Designing a minibinder against a Pseudanabaena sigma factor

The surface this binder covers is mostly helical, a patch of tryptophan, leucine and valine side chains bordered by polar and acidic ones. It belongs to a sigma-70 family RNA polymerase sigma factor from an unclassified Pseudanabaena. Every structure and outcome here reflects a computed view of the interface, and none comes from the bench.

The target sequence is: MIASEQQLKQLVTETCQHPHGSVERQKGLTVLVRLINRSQKLWQDSSTYYEDALQQTWLYFCRNLCEAITAKSAYDSEQSNVITWMNAYLKRRLQDMYIENQQQKQKYAPKQWENNNHTNEIDRAIEHIATPPPSSNLLEQLQKWVEVDRTKILRHTYIRDRTDVNAQILILKRLPPETSWQILAQEFALPVSTLSSFYQRKCIPLLKEFYEKQIVA

The 88-residue starting binder is: MSSSRRRRRMAQRLMLHLLDMEEDMDSEELEGFYEFLSENGMLEQFNAFMAMASTGRLNPSMFPPVMQLMALLFAFRRFARRRRRRRR

Backbone model:
């Protein structure tokens, strides 16, 4: 069932009555997202940057629907319905990205000899027009980073007197599909509390540091 | 399989893990989980990730938020379970 504009307006009002971060607000947001997506009224575009623009639009929605976190003012149901409000933002992002893409084409002719040994002009044009998101294929990048452990920081972060039980091994075992703490405790002959405490204190900060490098880069 | 299709498949698996962990939480744990996300400035990113993932249009740039959310979620569940035990 596609929701009417009146149903969306009522749901926004009800959702925003609940405190930020409350279970009730989160339930309302989940229903709103489902109804908006099922309506298929969000602007569609075949550009290579559409998904980035759409993601920015959902971030804008989540930040500025009930409160004005990044916008000058929060969504105002008296000025427009929520889908119109989202589309205004989405179209602006697409226009900005289109302009950026056109400027990049005009300023930076592909230089096949300077960057790499690519021989396919289409692939190089895509590379120059659409920079891959920093997080592209991040789970695979994380797994490789952990497996390679170039700086050896993961291997050298281990449980006292147990160099065989280190951050490298535990992170690999806890990535999806994760091995349970009970199985790991049996495998390493260590208490669950010892493994989980080490993971929380040592492994999670290393994962956070890796993630932050991907965002900045 | 193309890298875009593989990334969407991997992201969907991460989303299913997050949903499974969220469904195992009682009301008190859920409140704590959302409060933890909010305190770390991640609640809006989590909500946007769920919006993108629910359509199957998960953008690769959402992986960093998902990865960080996974790490923090594991830490938070351990903390929340200890608080629940103390309140018995």
């Amino acid at each position: 069932m596609i929701a009417s504009e009146q149903q969306l307006k009522q749901l926004v009002t009800e959702t925003c009555q609940h405190p930020h971060g409350s279970v009730e607000r989160q339930k309302g947001l989940t229903v709103l997202v489902r109804l908006i997506n099922r309506s298929q009224k969000l602007w569609q575009d075949s550009s290579t940057y559409y998904e980035d623009a759409l993601q920015q639009t959902w971030l804008y929605f989540c930040r500025n629907l009930c409160e004005a976190i990044t916008a000058k003012s929060a969504y105002d149901s008296e000025q427009s319905n929520v889908i119109t409000w989202m589309n205004a933002y989405l179209k602006r992002r697409l226009q900005d990205m289109y302009i950026e893409n056109q400027q990049q084409k005009q300023k930076y002719a592909p230089k096949q000899w300077e960057n790499n040994n690519h021989t396919n002009e289409i692939d190089r044009a895509i590379e120059h027009i659409a920079t891959p998101p920093p997080s592209s294929n991040l789970l695979e990048q994380l797994q490789k980073w952990v497996e390679v452990d170039r700086t050896k920081i993961l291997r050298h972060t281990y449980i006292r007197d147990r160099t065989d039980v280190n951050a490298q091994i535990l992170i690999l075992k806890r990535l999806p599909p994760e091995t349970s703490w009970q199985i790991l405790a049996q495998e390493f002959a260590l208490p669950v509390s010892t493994l989980s405490s080490f993971y929380q204190r040592k492994c999670i900060p290393l994962l956070k540091e890796f993630y932050e490098k991907q965002i900045v880069a | 399989m193309s890298s875009s299709r593989r990334r969407r498949r991997m992201a969907q698996r991460l989303m299913l893990h997050l949903l499974d962990m969220e469904e195992d939480m009682d009301s008190e744990e859920l409140e704590g989980f959302y409060e933890f996300l909010s305190e770390n400035g991640m609640l809006e990113q989590f909500n946007a990730f769920m919006a993108m993932a629910s359509t199957g249009r998960l953008n690769p740039s959402m992986f960093p938020p998902v990865m960080q959310l996974m790490a923090l979620l594991f830490a938070f569940r351990r903390f929340a379970r200890r608080r629940r035990r103390r309140r018995r």

At the start, the binder's third helix lays Ala48, Ala51 and Met52 around target Trp58, while its Glu44 and Asn47 hydrogen-bond to target His20 and Gln26. The following loop brings binder Arg57 and Asn59 against target Tyr50, Glu51 and Asp52. Each candidate is made from the best design so far, the reference, and compared with it.

The E44R and R57A variant is predicted to bind far worse and is dropped. In the reference, binder Glu44 bonds to target His20 and lies against Cys62 and Arg63, while binder Arg57 rests on target Tyr50. The candidate cannot be placed reliably. An arginine facing target Arg63 may be repelled, but either replacement could be responsible.

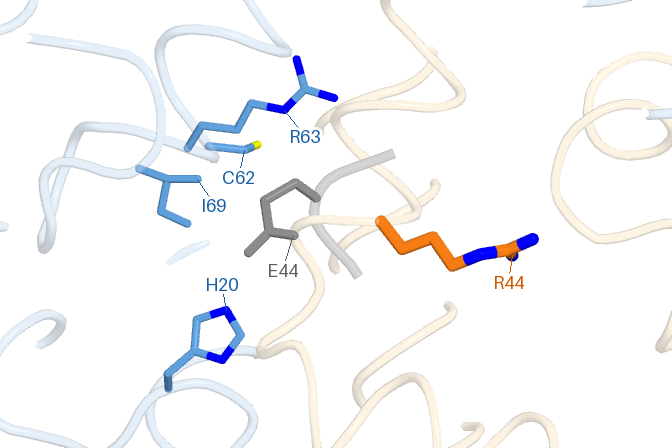
E44R beside target His20, Cys62 and Arg63, with the old side chain gray, the new one orange and target residues blue. Each close-up shows one of several predicted models, with close polar atoms joined by dashes; the text goes by what most predictions agree on, which may be fewer bonds.

If L43I is applied, binding is expected to fall sharply. Binder Leu43, in the third helix, only grazes target His20, Gly21 and Gln26, yet with isoleucine no dependable arrangement emerges. Branching near the backbone may suit this helix poorly, though such light contacts hardly explain the loss.

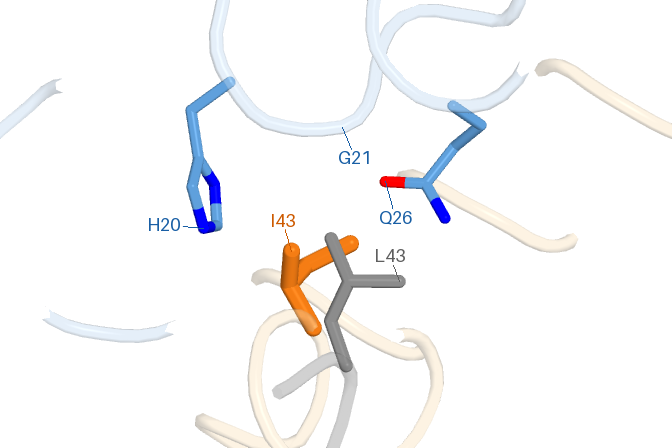
L43I near target His20, Gly21 and Gln26.

Carrying E31N, the modelled complex appears much less stable than the reference. Binder Glu31, in the second helix, just brushes target Val23, and the asparagine version finds no convincing position on the target. Asparagine's weak preference for helices is a possible cause.

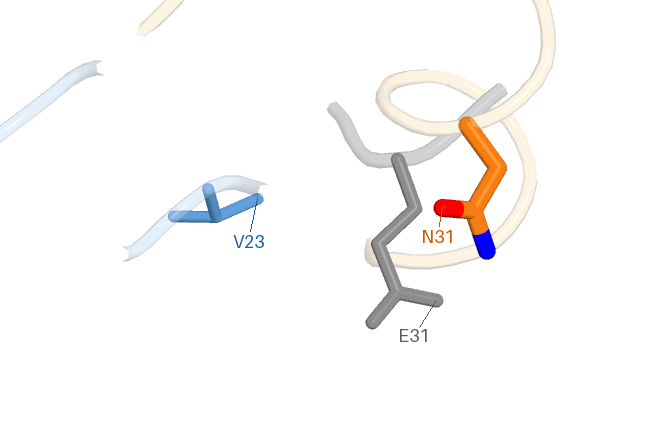
E31N next to target Val23.

With E31A and N59P in place, the binder is predicted to hold the target better, and this becomes the reference. It docks differently, although binder Ala31 still only brushes target Val23. In the binder's loop, Asn59 touched target Glu51 and hydrogen-bonded to Asp52, whereas Pro59 lies against both and Gln55. Proline may stiffen the loop, and alanine suits a helix better than asparagine does, but their shares cannot be separated.

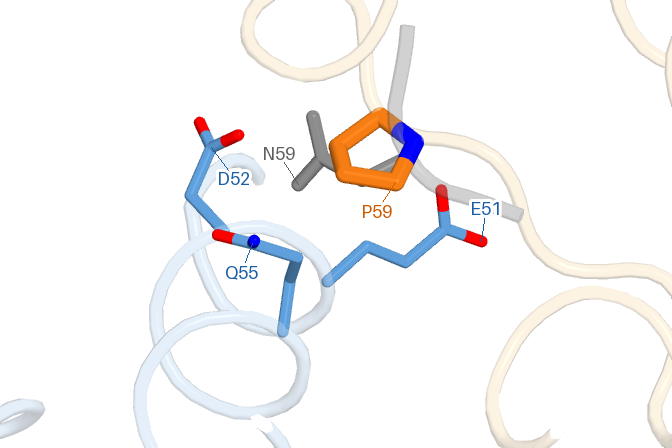
N59P with target Glu51, Asp52 and Gln55.

What happens with P64M and M70I is that predicted binding goes down. In the binder's fourth helix, Pro64 skimmed target Ile129 and Met70 leaned on target Tyr211, Glu212 and Ile215. Neither new residue keeps a lasting contact as the binder shifts, so the lost methionine packing may contribute.

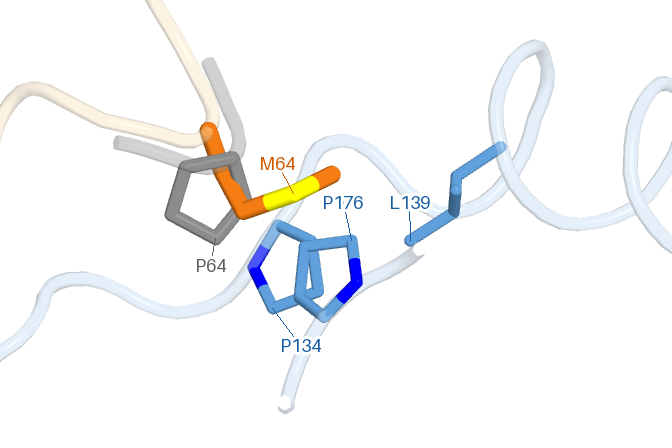
P64M with target Pro134, Leu139 and Pro176.

The verdict on Q45H and S54D is improved predicted binding, and both are carried forward. In the binder's third helix, His45 rests on target Leu59 as glutamine did, while Asp54 hydrogen-bonds to target Asn37, which serine scarcely reached. Binder Pro59 slips off target Asp52 and Gln55. A carboxylate accepting a bond from an amide is an attractive explanation, though it is not tested alone.

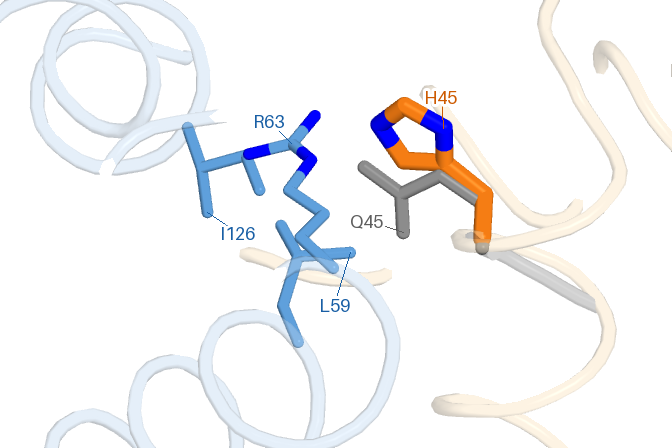
Q45H with target Leu59, Arg63 and Ile126.

The F46L variant brings no real predicted gain or loss, so the reference stays. Neither side chain at this third-helix position engages the target consistently. The binder shifts and its Leu30 leaves target Val23, apparently at little cost.

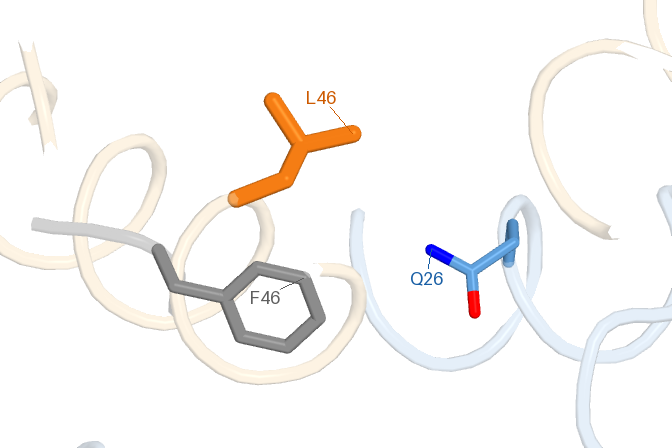
F46L with target Gln26.

If L30E is applied, computed binding drops steeply. Binder Leu30, in the second helix, sat against target Val23, which glutamate hardly reaches, and binder Arg57 moves from target Leu54 to Tyr50. Since F46L lost the Val23 contact harmlessly, the trouble may be the charge itself in a nonpolar position.

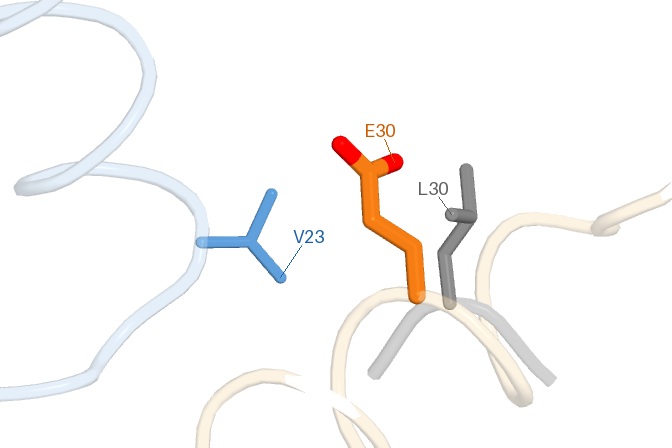
L30E beside target Val23.

Carrying D54N and A71E, the complex looks far less stable in the prediction. Binder Asn54 loses the aspartate's hydrogen bond to target Asn37. In the fourth helix, Ala71 had touched target Tyr211, whereas Glu71 forms a salt bridge with target Arg174 and meets Tyr199 in a different docking arrangement. The new charge pair apparently does not repay what is given up.

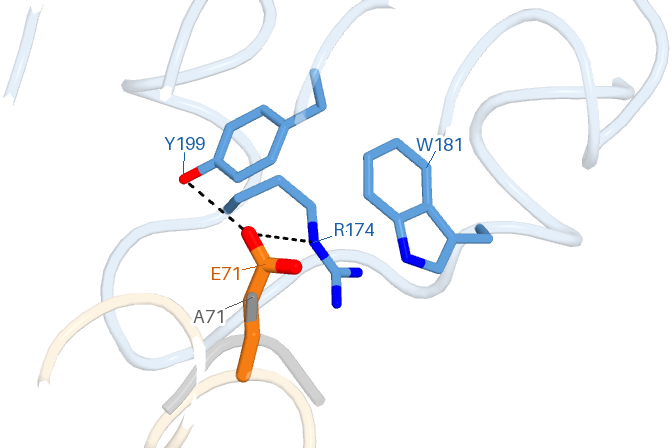
A71E with target Arg174, Trp181 and Tyr199.

With T55H and R57N in place, the binder is expected to bind much worse. His55, in its third helix, keeps threonine's contact with target Asn37 and adds a hydrogen bond. But binder Arg57 lay along target Glu51 and Leu54, salt-bridging the former, and Asn57 merely grazes Glu51. Losing arginine's reach and charge plausibly outweighs the added bond.

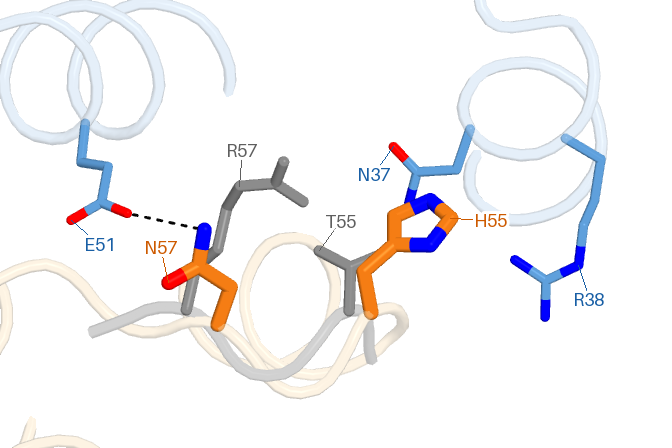
T55H and R57N with target Asn37, Arg38 and Glu51.

What N40H and Q68Y do to modelled binding is lower it. Neither original residue had a regular target partner. Now His40, in the binder's second helix, bonds to target Tyr199 and touches Ile204, and Tyr68, in its fourth, meets target Glu121, Tyr211 and Glu212. Binder Arg57 leaves target Leu54, so the additions may come at the expense of the original fit.

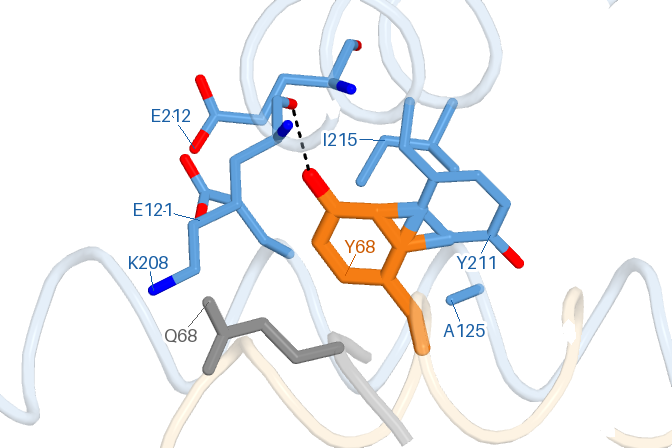
Q68Y with target Glu121, Tyr211 and Glu212.

The upshot of S61M is poorer predicted binding. Binder Ser61, early in the fourth helix, hydrogen-bonds to target Asp52. Methionine has no hydroxyl to offer and finds no stable partner, which probably explains the decline. New bonds from binder His45 and Arg57 to target Glu178 and Gln44 do not compensate.

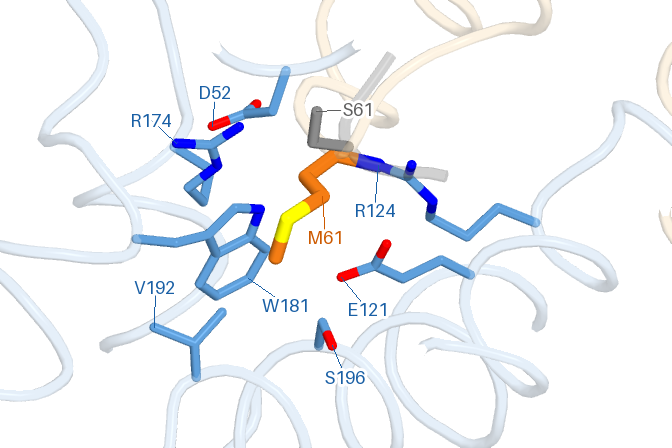
S61M with target residues including Asp52, Glu121 and Arg124.

The A71R and F74Q variant is computed to bind worse and is set aside. In the binder's fourth helix, position 71 trades target Tyr211 for Leu138, and position 74 has no persistent contact before or after. Binder Arg57 again parts from target Leu54, but the contacts single out neither replacement.

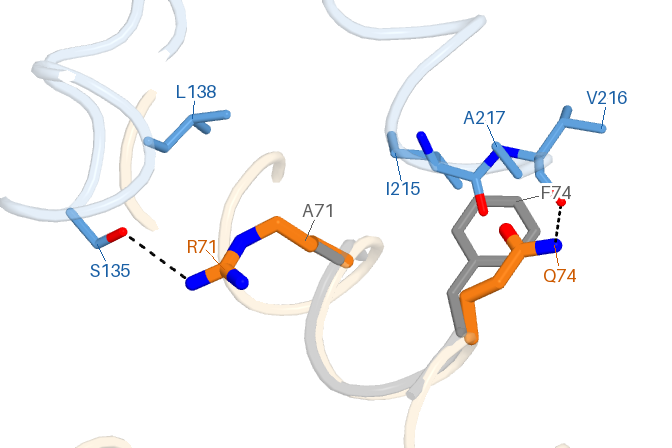
A71R and F74Q with target Ser135, Leu138 and Ile215.

If P65R and R81Y are applied, predicted binding falls a long way. Neither fourth-helix position holds the target steadily in either design. The binder shifts, however, and its Arg57 loses both target Leu54 and the salt bridge to Glu51. The effect seems indirect, perhaps through a backbone change on removing proline.

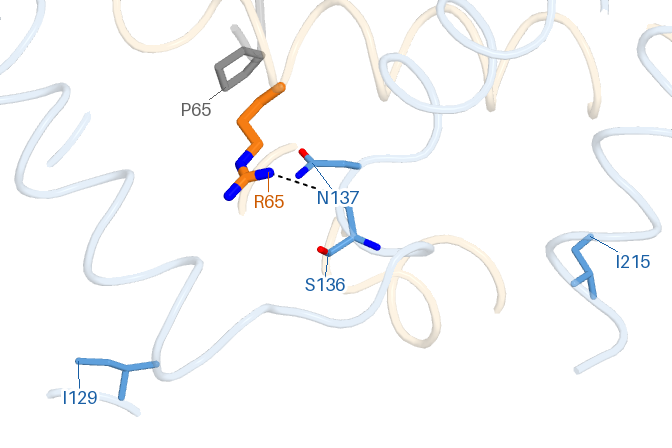
P65R with target Ile129, Ser136, Asn137 and Ile215.

Carrying F74M and R78L, the modelled complex appears less stable than the reference. Both fourth-helix positions previously lacked firm contacts, and now binder Met74 meets target Pro176 while binder Leu78 meets target Lys208 and Tyr211. Binder Arg57 comes off target Leu54, so once more the added packing may unsettle the existing fit.

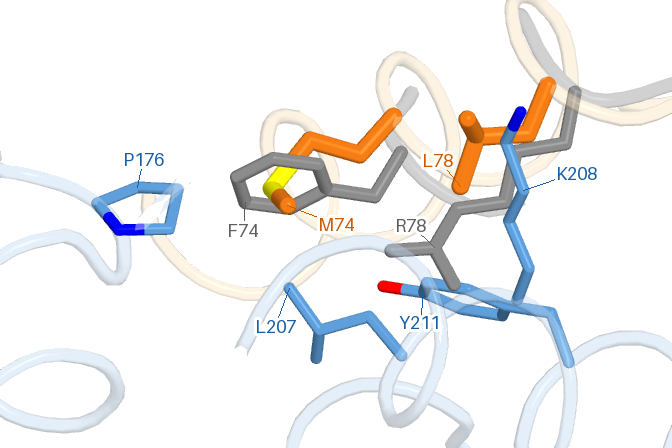
F74M and R78L with target Pro176, Lys208 and Tyr211.

With E44D and M52Y in place, the binder is predicted to bind far more weakly, and its position becomes uncertain. Aspartate keeps the charge of binder Glu44 but may fall short of target His20. Tyrosine may be too bulky where the flexible binder Met52 fits among target Leu54, Gln55 and Trp58. Either could account for the result.

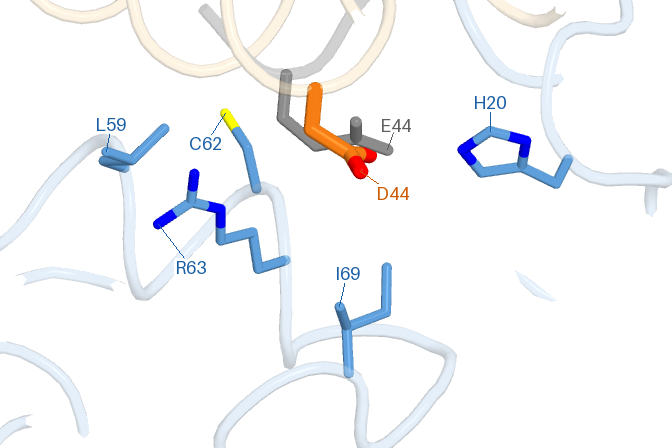
E44D near target His20, Cys62 and Arg63.

What happens with S27E is that predicted binding goes up, giving a new reference. Binder Ser27, in the second helix, skimmed target Val23, whereas Glu27 sits near target Glu24, a like charge that should be unfavorable. The local contacts therefore do not explain the gain. It may come from the accompanying shift, which brings binder Phe74 onto target Pro133.

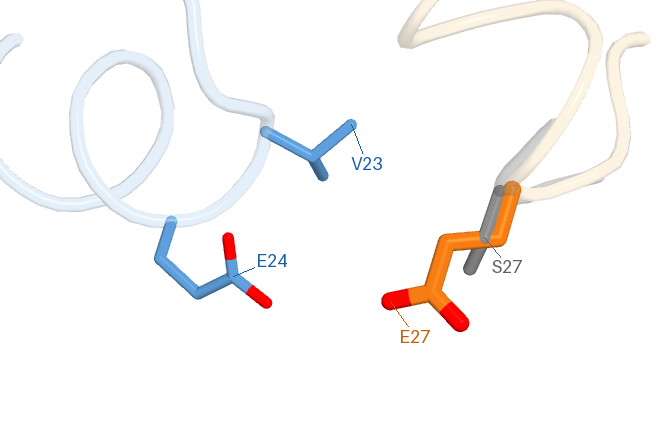
S27E beside target Val23 and Glu24.

The verdict on L58V and F74T is much poorer predicted binding. Binder loop position 58 grazes target Glu51 either way. Binder Phe74 now rests on target Pro133 and Leu138 in the reference, while the smaller threonine only brushes target Ile126 and Ile129. Binder Met10 and Arg57 also lose target Ile126 and Leu54, respectively. The missing ring is a likely cause, though valine could also distort the loop.

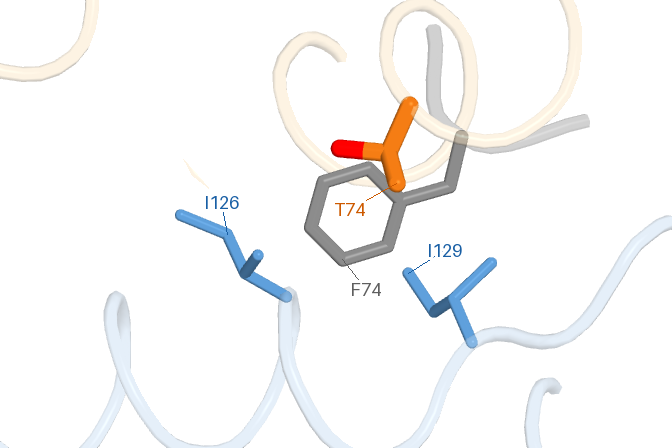
F74T with target Ile126 and Ile129.

The best design overall carries S27E, E31A, Q45H, S54D and N59P, and is predicted to bind far better than the start, with a confidently modelled interface. Its sequence is: MSSSRRRRRMAQRLMLHLLDMEEDMDEEELAGFYEFLSENGMLEHFNAFMAMADTGRLPPSMFPPVMQLMALLFAFRRFARRRRRRRR

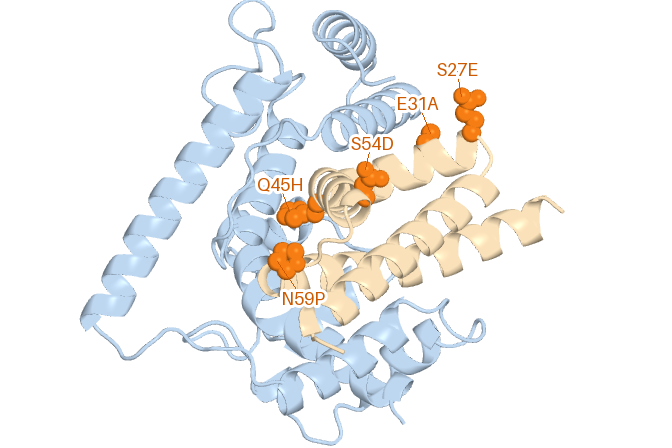
The final complex, with the target pale blue, the binder pale orange and side chains that differ from the start as orange spheres.

The predictions favor a helix laid across target Trp58, with small side chains at binder positions 48 and 51 and a flexible nonpolar one at 52, although the alanines were never varied. Around them they favor polar partners of suitable reach: binder Glu44 for target His20, Asn47 for target Gln26, Asp54 for target Asn37 and Ser61 for target Asp52. In the binder's loop, the preferred arrangement has Pro59 and a long, positive Arg57 spanning target Glu51 and Leu54. Farther out, binder Met10, Phe63, Met67 and Phe74 cover nonpolar surface, and binder Arg7, Arg13 and Arg78 pair with target Glu114, Glu127 and Glu140.

Single replacements in the binder favor glutamate at 27 and argue against glutamate at 30, asparagine at 31, isoleucine at 43 and methionine at 61. Paired ones caution, less directly, against disturbing Glu44, Met52, Asp54, Arg57 or Phe74. The predictions also discourage adding peripheral contacts when these loosen the hold of the third helix and its following loop.